# Side-chain preferences of a nanobody designed against a plasmid stabilization system protein

The target is a plasmid stabilization system protein from the bacterial phylum Pseudomonadota. Its site is largely helical, with a charged region adjoining a hydrophobic patch. All structures and outcomes described here are computational predictions, and none comes from an experiment.

Target sequence: MRLLWRPSAEEDRRAIFLYIATDNIAAAEALDDRIASCARQLLDFPGSGREGRISNTRELVIPGTRYLIVYSASQETTEIIRVLHTAQKWPPDEDSPEN

Starting nanobody: QVQLQESGGGLVQPGGSLRLSCAASGDVSSIFLMGWYRQSPGKQRELVATILSSGAPYHVYSVKGRFTISRENAKNAWYLQMNSLKPEDTGVYYCHAASRSRESSWGQGTQVTVSS

Predicted starting complex, target first:
Amino acid sequence: MRLLWRPSAEEDRRAIFLYIATDNIAAAEALDDRIASCARQLLDFPGSGREGRISNTRELVIPGTRYLIVYSASQETTEIIRVLHTAQKWPPDEDSPEN
Amino acid sequence: QVQLQESGGGLVQPGGSLRLSCAASGDVSSIFLMGWYRQSPGKQRELVATILSSGAPYHVYSVKGRFTISRENAKNAWYLQMNSLKPEDTGVYYCHAASRSRESSWGQGTQVTVSS
């Protein structure tokens, strides 16, 4: 079982870090550590999230935060697709990139 | 498990240039985000620039056009080219690495002084 990060999810982690670090670098670090930890737990418990709004995805709300992980799981791979604030619109409109 | 070492700080006049370097060692393959931060006297540490392992850079507005972050894959290093330096750029500059493995790492800092 492998954990893979889609480039879009890595970009999301940077954007979240930038947003929070403007006010509080320690809080930005703590949240990013929490994101990584929750994603790693999906290797052991890929069913922890709920059925996602996009076909063949699942969504895990990160406990104690306003963020969620959009992911897919197969027999060999858990792929982190996005990390989103719960207030963000998801899925994107009709011209969305691949999930 | 990642160790970071900055170099290239110093004293320069306004309008001058410096190039900061950050060398990474240890578990460098897990690094996905590299960055530069600075702390000016009397202020909190602030972001200057980041670069993703994909090569996508980001610069804060106050340094855009003057500073350029870059990376050198073969040396596990990233750089901050600082041009057109101003007295307000004075501060301690820290490199930062975030990894997929959850250990963020910071260097000890290098002093940049832009004196009028």

Numbering is sequential along each chain rather than by antibody convention. Initially, the binder's F32 rests against target E10 and R13, while its R100 lies on target W5 and forms a salt bridge with E10. Binder L33, T50, L52 and A56 surround target R14. Binder Y37, R45, L47, Y58, H96 and W106 cover the target's hydrophobic F17, L18 and I25. Each variant is built on and compared with the baseline, the best design so far.

## CDR2 and the edges of the site

With I51T, predicted affinity decreases sharply, and the binder has no reliable pose. The isoleucine only grazes target R14, so its hydrophobic bulk may matter more for supporting CDR2 than for direct contact.

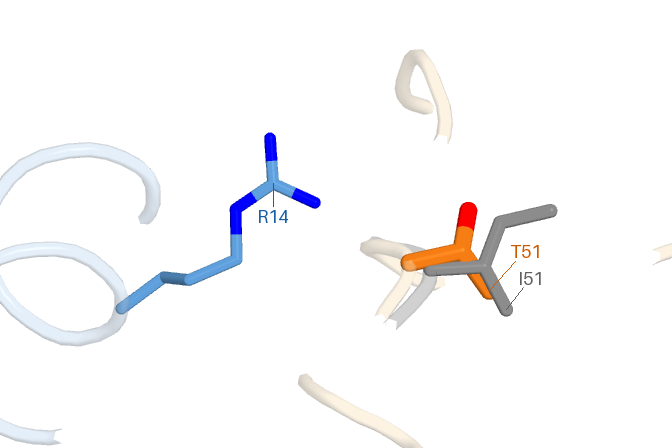
I51T is overlaid on the baseline pose near target R14, with the old side chain gray, the new one orange and the target blue. The close-ups each come from a single predicted structure, whose polar contacts are dashed; only those that persist from model to model count as bonds in the text.

Combining I51L with R102Q gives a far poorer predicted binder that cannot be placed with confidence. Binder R102 has only glancing contact with target D33, A36 and R40. Leucine preserves hydrophobicity at position 51, which hints that shape matters too, but the two effects cannot be separated.

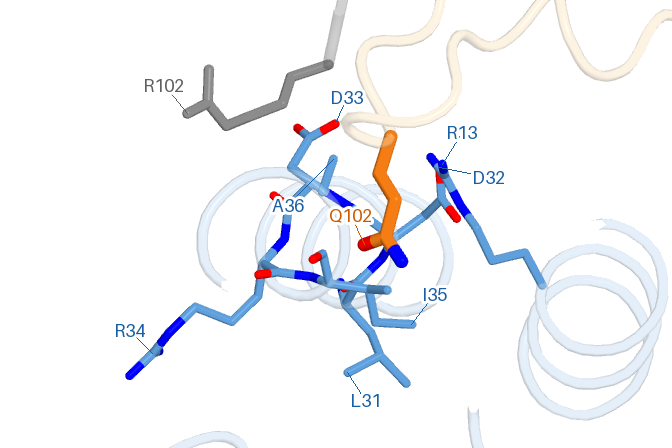
R102Q is overlaid on the baseline pose near target R13, D32, D33 and A36.

The variant carrying F32N, I51Q and S101Y is expected to be a much weaker binder. Its placement is uncertain. It removes the ring lying on target E10 and R13, makes position 51 polar and adds bulk near target R40, any of which could contribute.

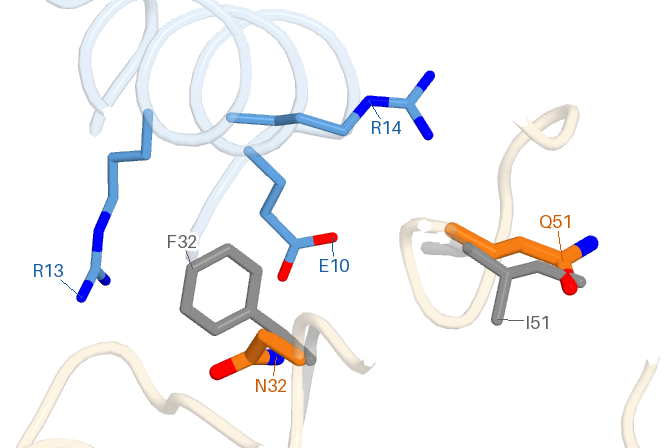
F32N and I51Q are overlaid on the baseline pose beside target E10, R13 and R14.

The S53K variant is predicted to bind far more weakly. The serine sits just within reach of target E10, where a lysine might offer a salt bridge, yet no dependable complex emerges. The long side chain may not fit this part of the loop.

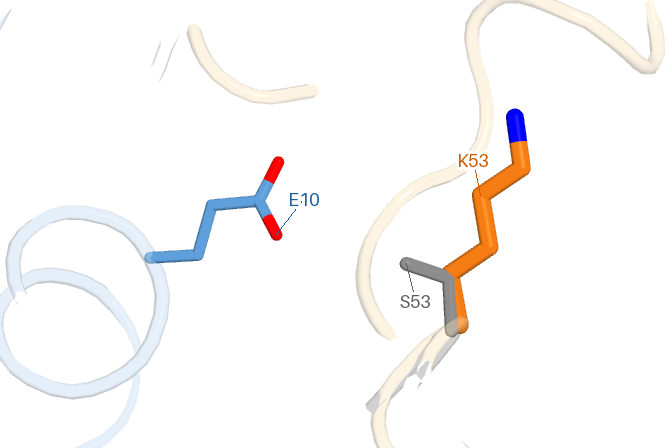
S53K is overlaid on the baseline pose next to target E10.

## The loops around target E10, R13 and R14

R100W causes a large decrease in predicted affinity and leaves the pose unresolved. Tryptophan could in principle still lie against target W5, but it cannot replace the salt bridge to target E10, a plausible source of the loss.

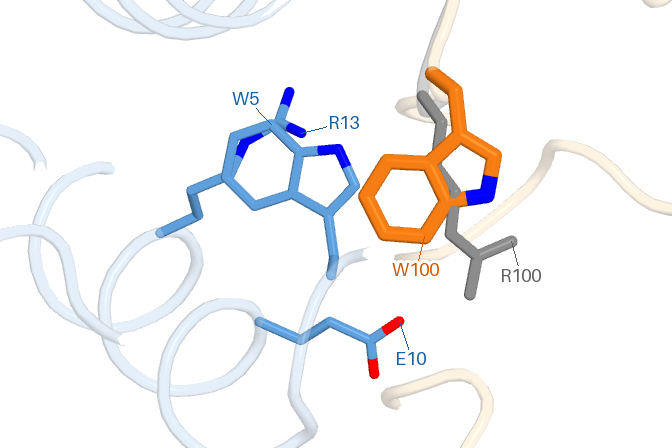
R100W is shown with target W5, E10 and R13.

F32R makes a much poorer predicted binder, again without a settled pose. It replaces a neutral ring on target E10 and R13 with a flexible, positive side chain that R13 may repel.

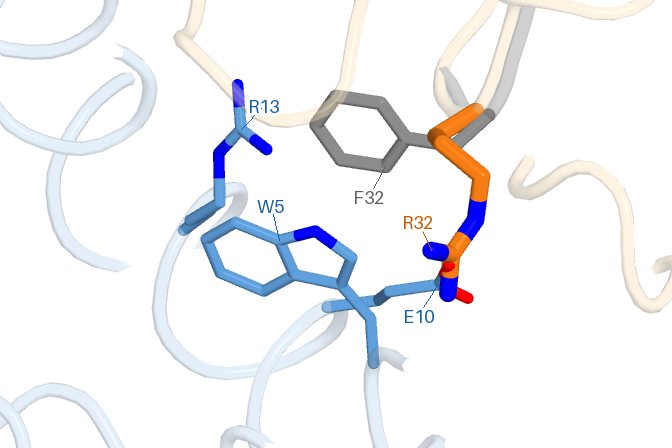
F32R is overlaid on the baseline pose near target W5, E10 and R13.

With A56S and S99G together, predicted affinity increases. Binder S56 keeps the backbone hydrogen bond to target R14 and adds one through its hydroxyl. G99 forms a backbone hydrogen bond with target R13, which the serine scarcely reached, perhaps because glycine lets CDR3 approach more closely. Either mutation may be responsible, and both enter the baseline.

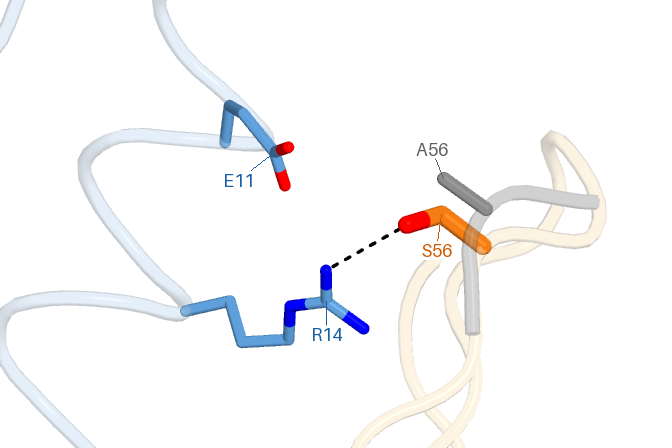
A56S is shown with target E11 and R14.

Pairing L52W with S101P yields a variant predicted to bind much more weakly, with no trustworthy pose. Tryptophan may be too large for the leucine's place against target E11 and R14. Proline could also distort CDR3 where the baseline's S101 touches target R40 and makes a backbone hydrogen bond to it.

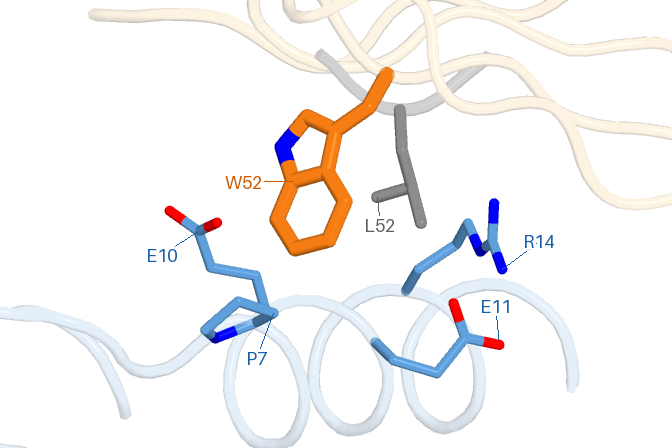
L52W is shown among target P7, E10, E11 and R14.

Y58L, R100K and R102Q together decrease predicted affinity greatly. Binder L58 retains contact with target L18 and also reaches R14, while position 102 stays marginal, brushing target D33 instead of R40. K100 still lies on target W5 but loses both the E10 salt bridge and the backbone hydrogen bond to R13. This suggests that positive charge alone is insufficient, although R100K is not isolated here.

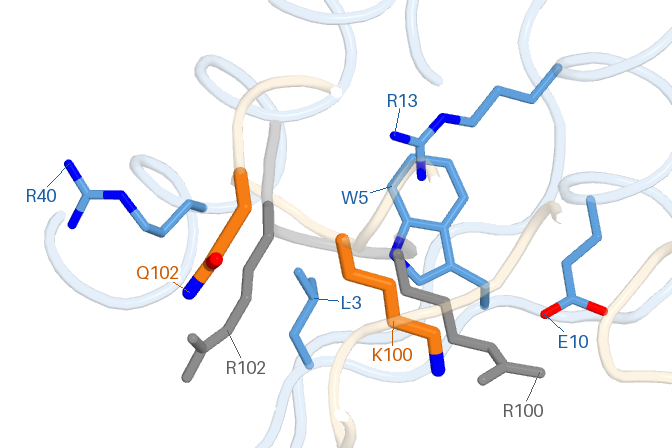
R100K and R102Q are shown with target W5, E10, R13 and R40.

F32R, repeated on the baseline containing S56 and G99, is again expected to be a far weaker binder. No reliable pose is found, so those mutations apparently cannot compensate for losing the ring on target E10 and R13.

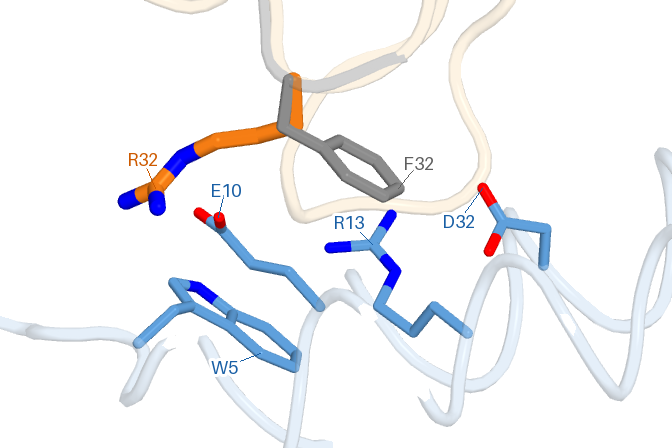
F32R is overlaid on the baseline pose near target W5, E10, R13 and D32.

When F32R is joined by G99L and S104D, predicted affinity decreases steeply and the complex is poorly defined. Leucine may disturb the backbone bond from G99 to target R13, and aspartate puts a negative charge where S104 hydrogen bonds to target E29. F32R alone, however, could account for the outcome.

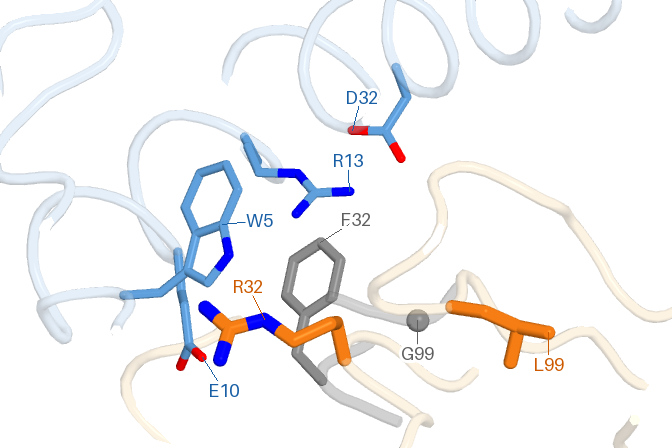
F32R and G99L are overlaid on the baseline pose beside target W5, E10, R13 and D32.

F32R with R100W gives a poorer predicted binder, though the loss is smaller than for either earlier single mutation. Binder R32 forms a salt bridge with target D32 but lies against the like-charged R13. W100 contacts target W5 and E10 and keeps the backbone bond to R13, without the salt bridge. Elsewhere, binder H96 gains a hydrogen bond to target E29, and G99 loses its bond to R13. The new contacts seem to compensate only partly.

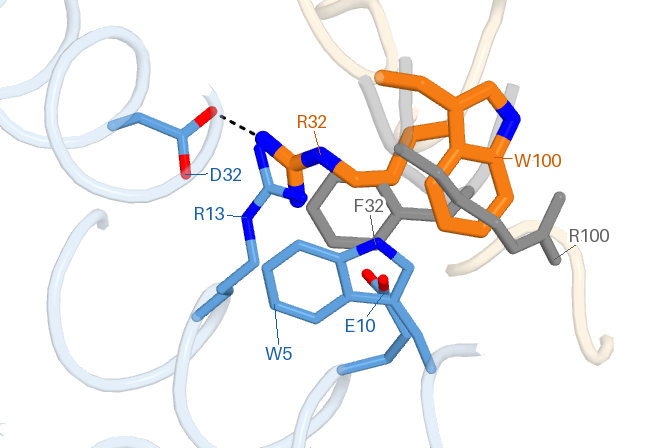
R100W and F32R are shown with target W5, E10, R13 and D32.

## CDR2 at target R14 and CDR3 at target R40

The T50I variant is predicted to bind much more weakly and has no convincing pose. In the baseline, T50 only skims target R14 and L18, although it hydrogen bonds to R14 in the starting design. A small polar residue probably suits the space beside this arginine better than a larger hydrophobic one.

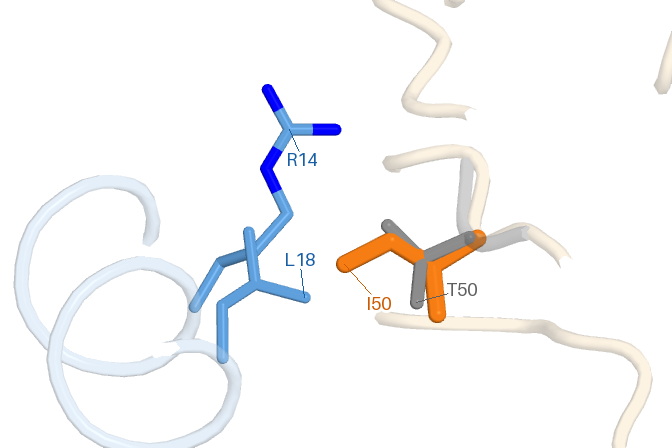
T50I is overlaid on the baseline pose near target R14 and L18.

S101T produces a better predicted binder and joins the baseline. Threonine stays against target R40, but the serine's backbone hydrogen bond to that residue is absent. The added methyl group may improve the fit, though the contacts do not explain the gain.

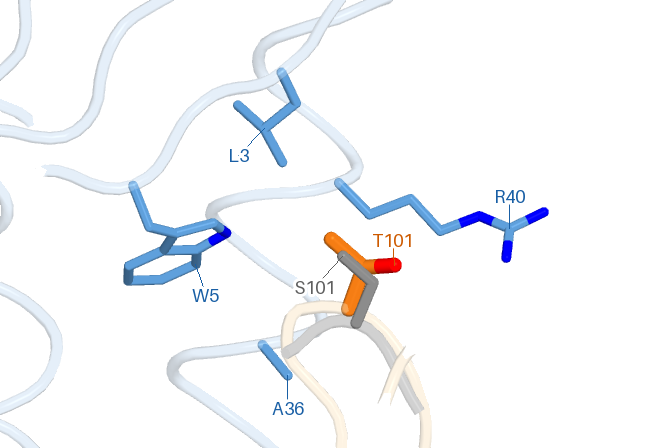
S101T is shown with target L3, W5, A36 and R40.

With L52F and G99D, predicted affinity decreases greatly, and the binder's position is uncertain. Like tryptophan, phenylalanine may crowd the space that L52 fills against target E10, E11 and R14. Aspartate could pair with target R13 but may disfavor the backbone conformation that glycine allows.

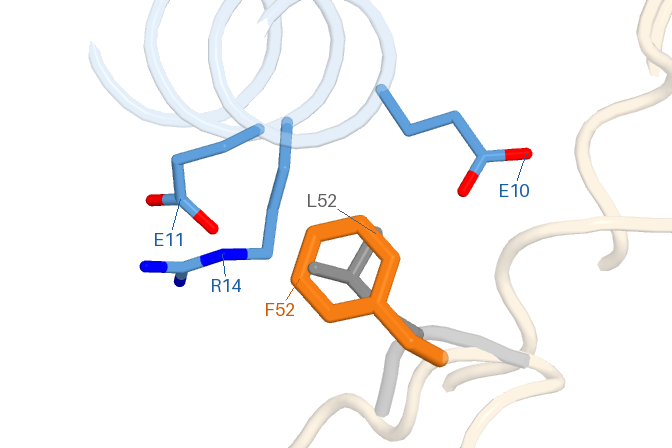
L52F is shown with target E10, E11 and R14.

## The CDR2 rim and the surface around target F17

The S54D variant is expected to be a weaker binder. Neither residue makes a lasting contact with the target, and binder S53 gains a hydrogen bond to target E10, so the contacts leave this loss unexplained.

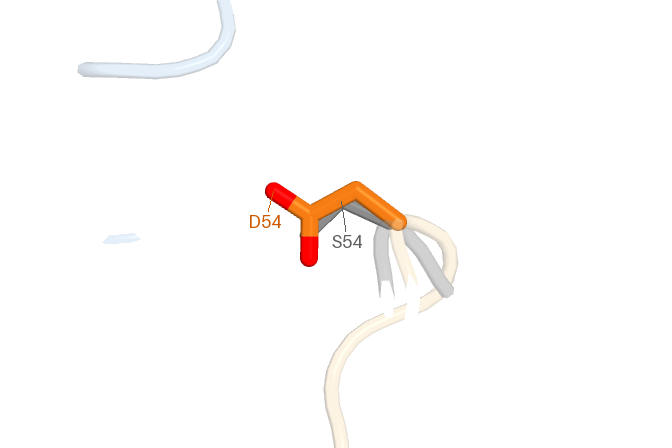
S54D is shown with no target residue near enough to draw.

P57T decreases predicted affinity markedly, leaving no dependable pose. The proline hardly meets target R14, but its rigid ring may position the neighboring binder residues S56 and Y58.

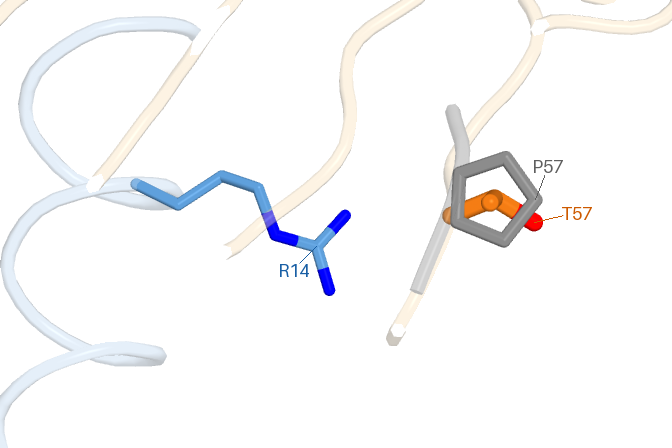
P57T is shown beside target R14.

The variant combining L33M, S54D and S104H is predicted to bind more tightly, and all three mutations are kept. M33 retains the contact with target R14 and extends to F17. H104 gives up the serine's hydrogen bonds to target E29 and D33, but lies against F17, E29 and D32 and hydrogen bonds to D32. Binder T50 and S53 gain hydrogen bonds to target R14 and E10, respectively, while Y37 loses contact with target F17 and L52 with E10. Since D54 still has no stable contact and is unfavorable alone, the gain probably comes from M33, H104 or both.

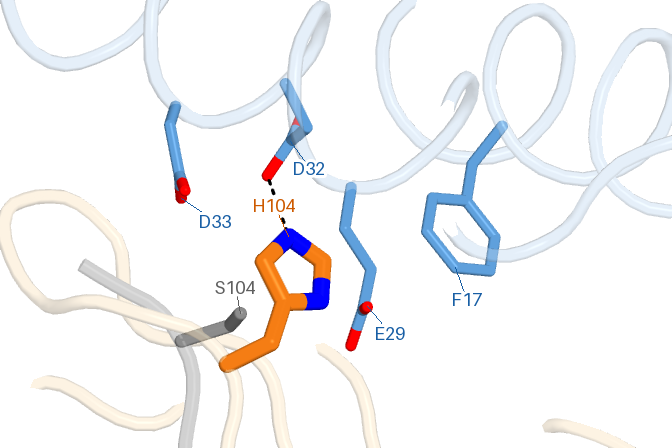
S104H is shown with target F17, E29, D32 and D33.

## The interface as a whole

The best design carries L33M, S54D, A56S, S99G, S101T and S104H. It is a far better predicted binder than the starting nanobody, and its interface is modelled with confidence.

Final nanobody: QVQLQESGGGLVQPGGSLRLSCAASGDVSSIFMMGWYRQSPGKQRELVATILSDGSPYHVYSVKGRFTISRENAKNAWYLQMNSLKPEDTGVYYCHAAGRTREHSWGQGTQVTVSS

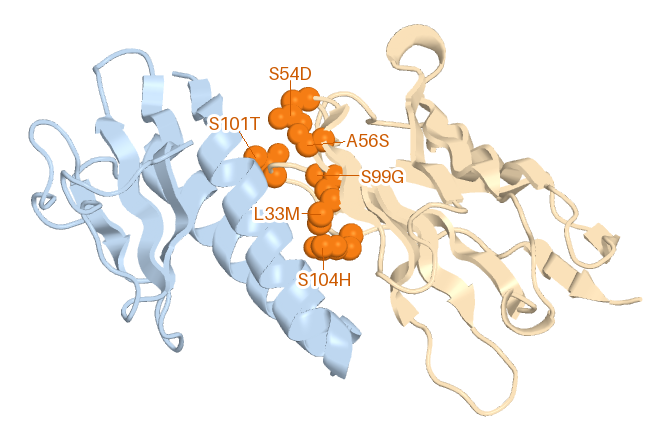
The final complex shows the target in pale blue, the binder in pale orange and the side chains that differ from the start as orange spheres.

Around target W5, E10 and R13, the predictions favor phenylalanine at binder position 32 and arginine at 100, with threonine at 101 against target R40. Around target R14, they favor a small polar residue at 50 and a moderately sized aliphatic one at 52. Binder Y37, R45, L47, Y58, H96 and W106 continue to cover the hydrophobic patch. Serine at 56 and glycine at 99 are favored as a pair, and methionine at 33 and histidine at 104, both reaching target F17, are likewise supported only in combination.

The predictions argue against arginine at 32, isoleucine at 50, lysine at 53, aspartate at 54 alone and loss of the salt bridge from 100, and more tentatively against aromatic bulk at 52. They also favor preserving binder I51 and P57, which scarcely contact the target but may hold CDR2 in shape.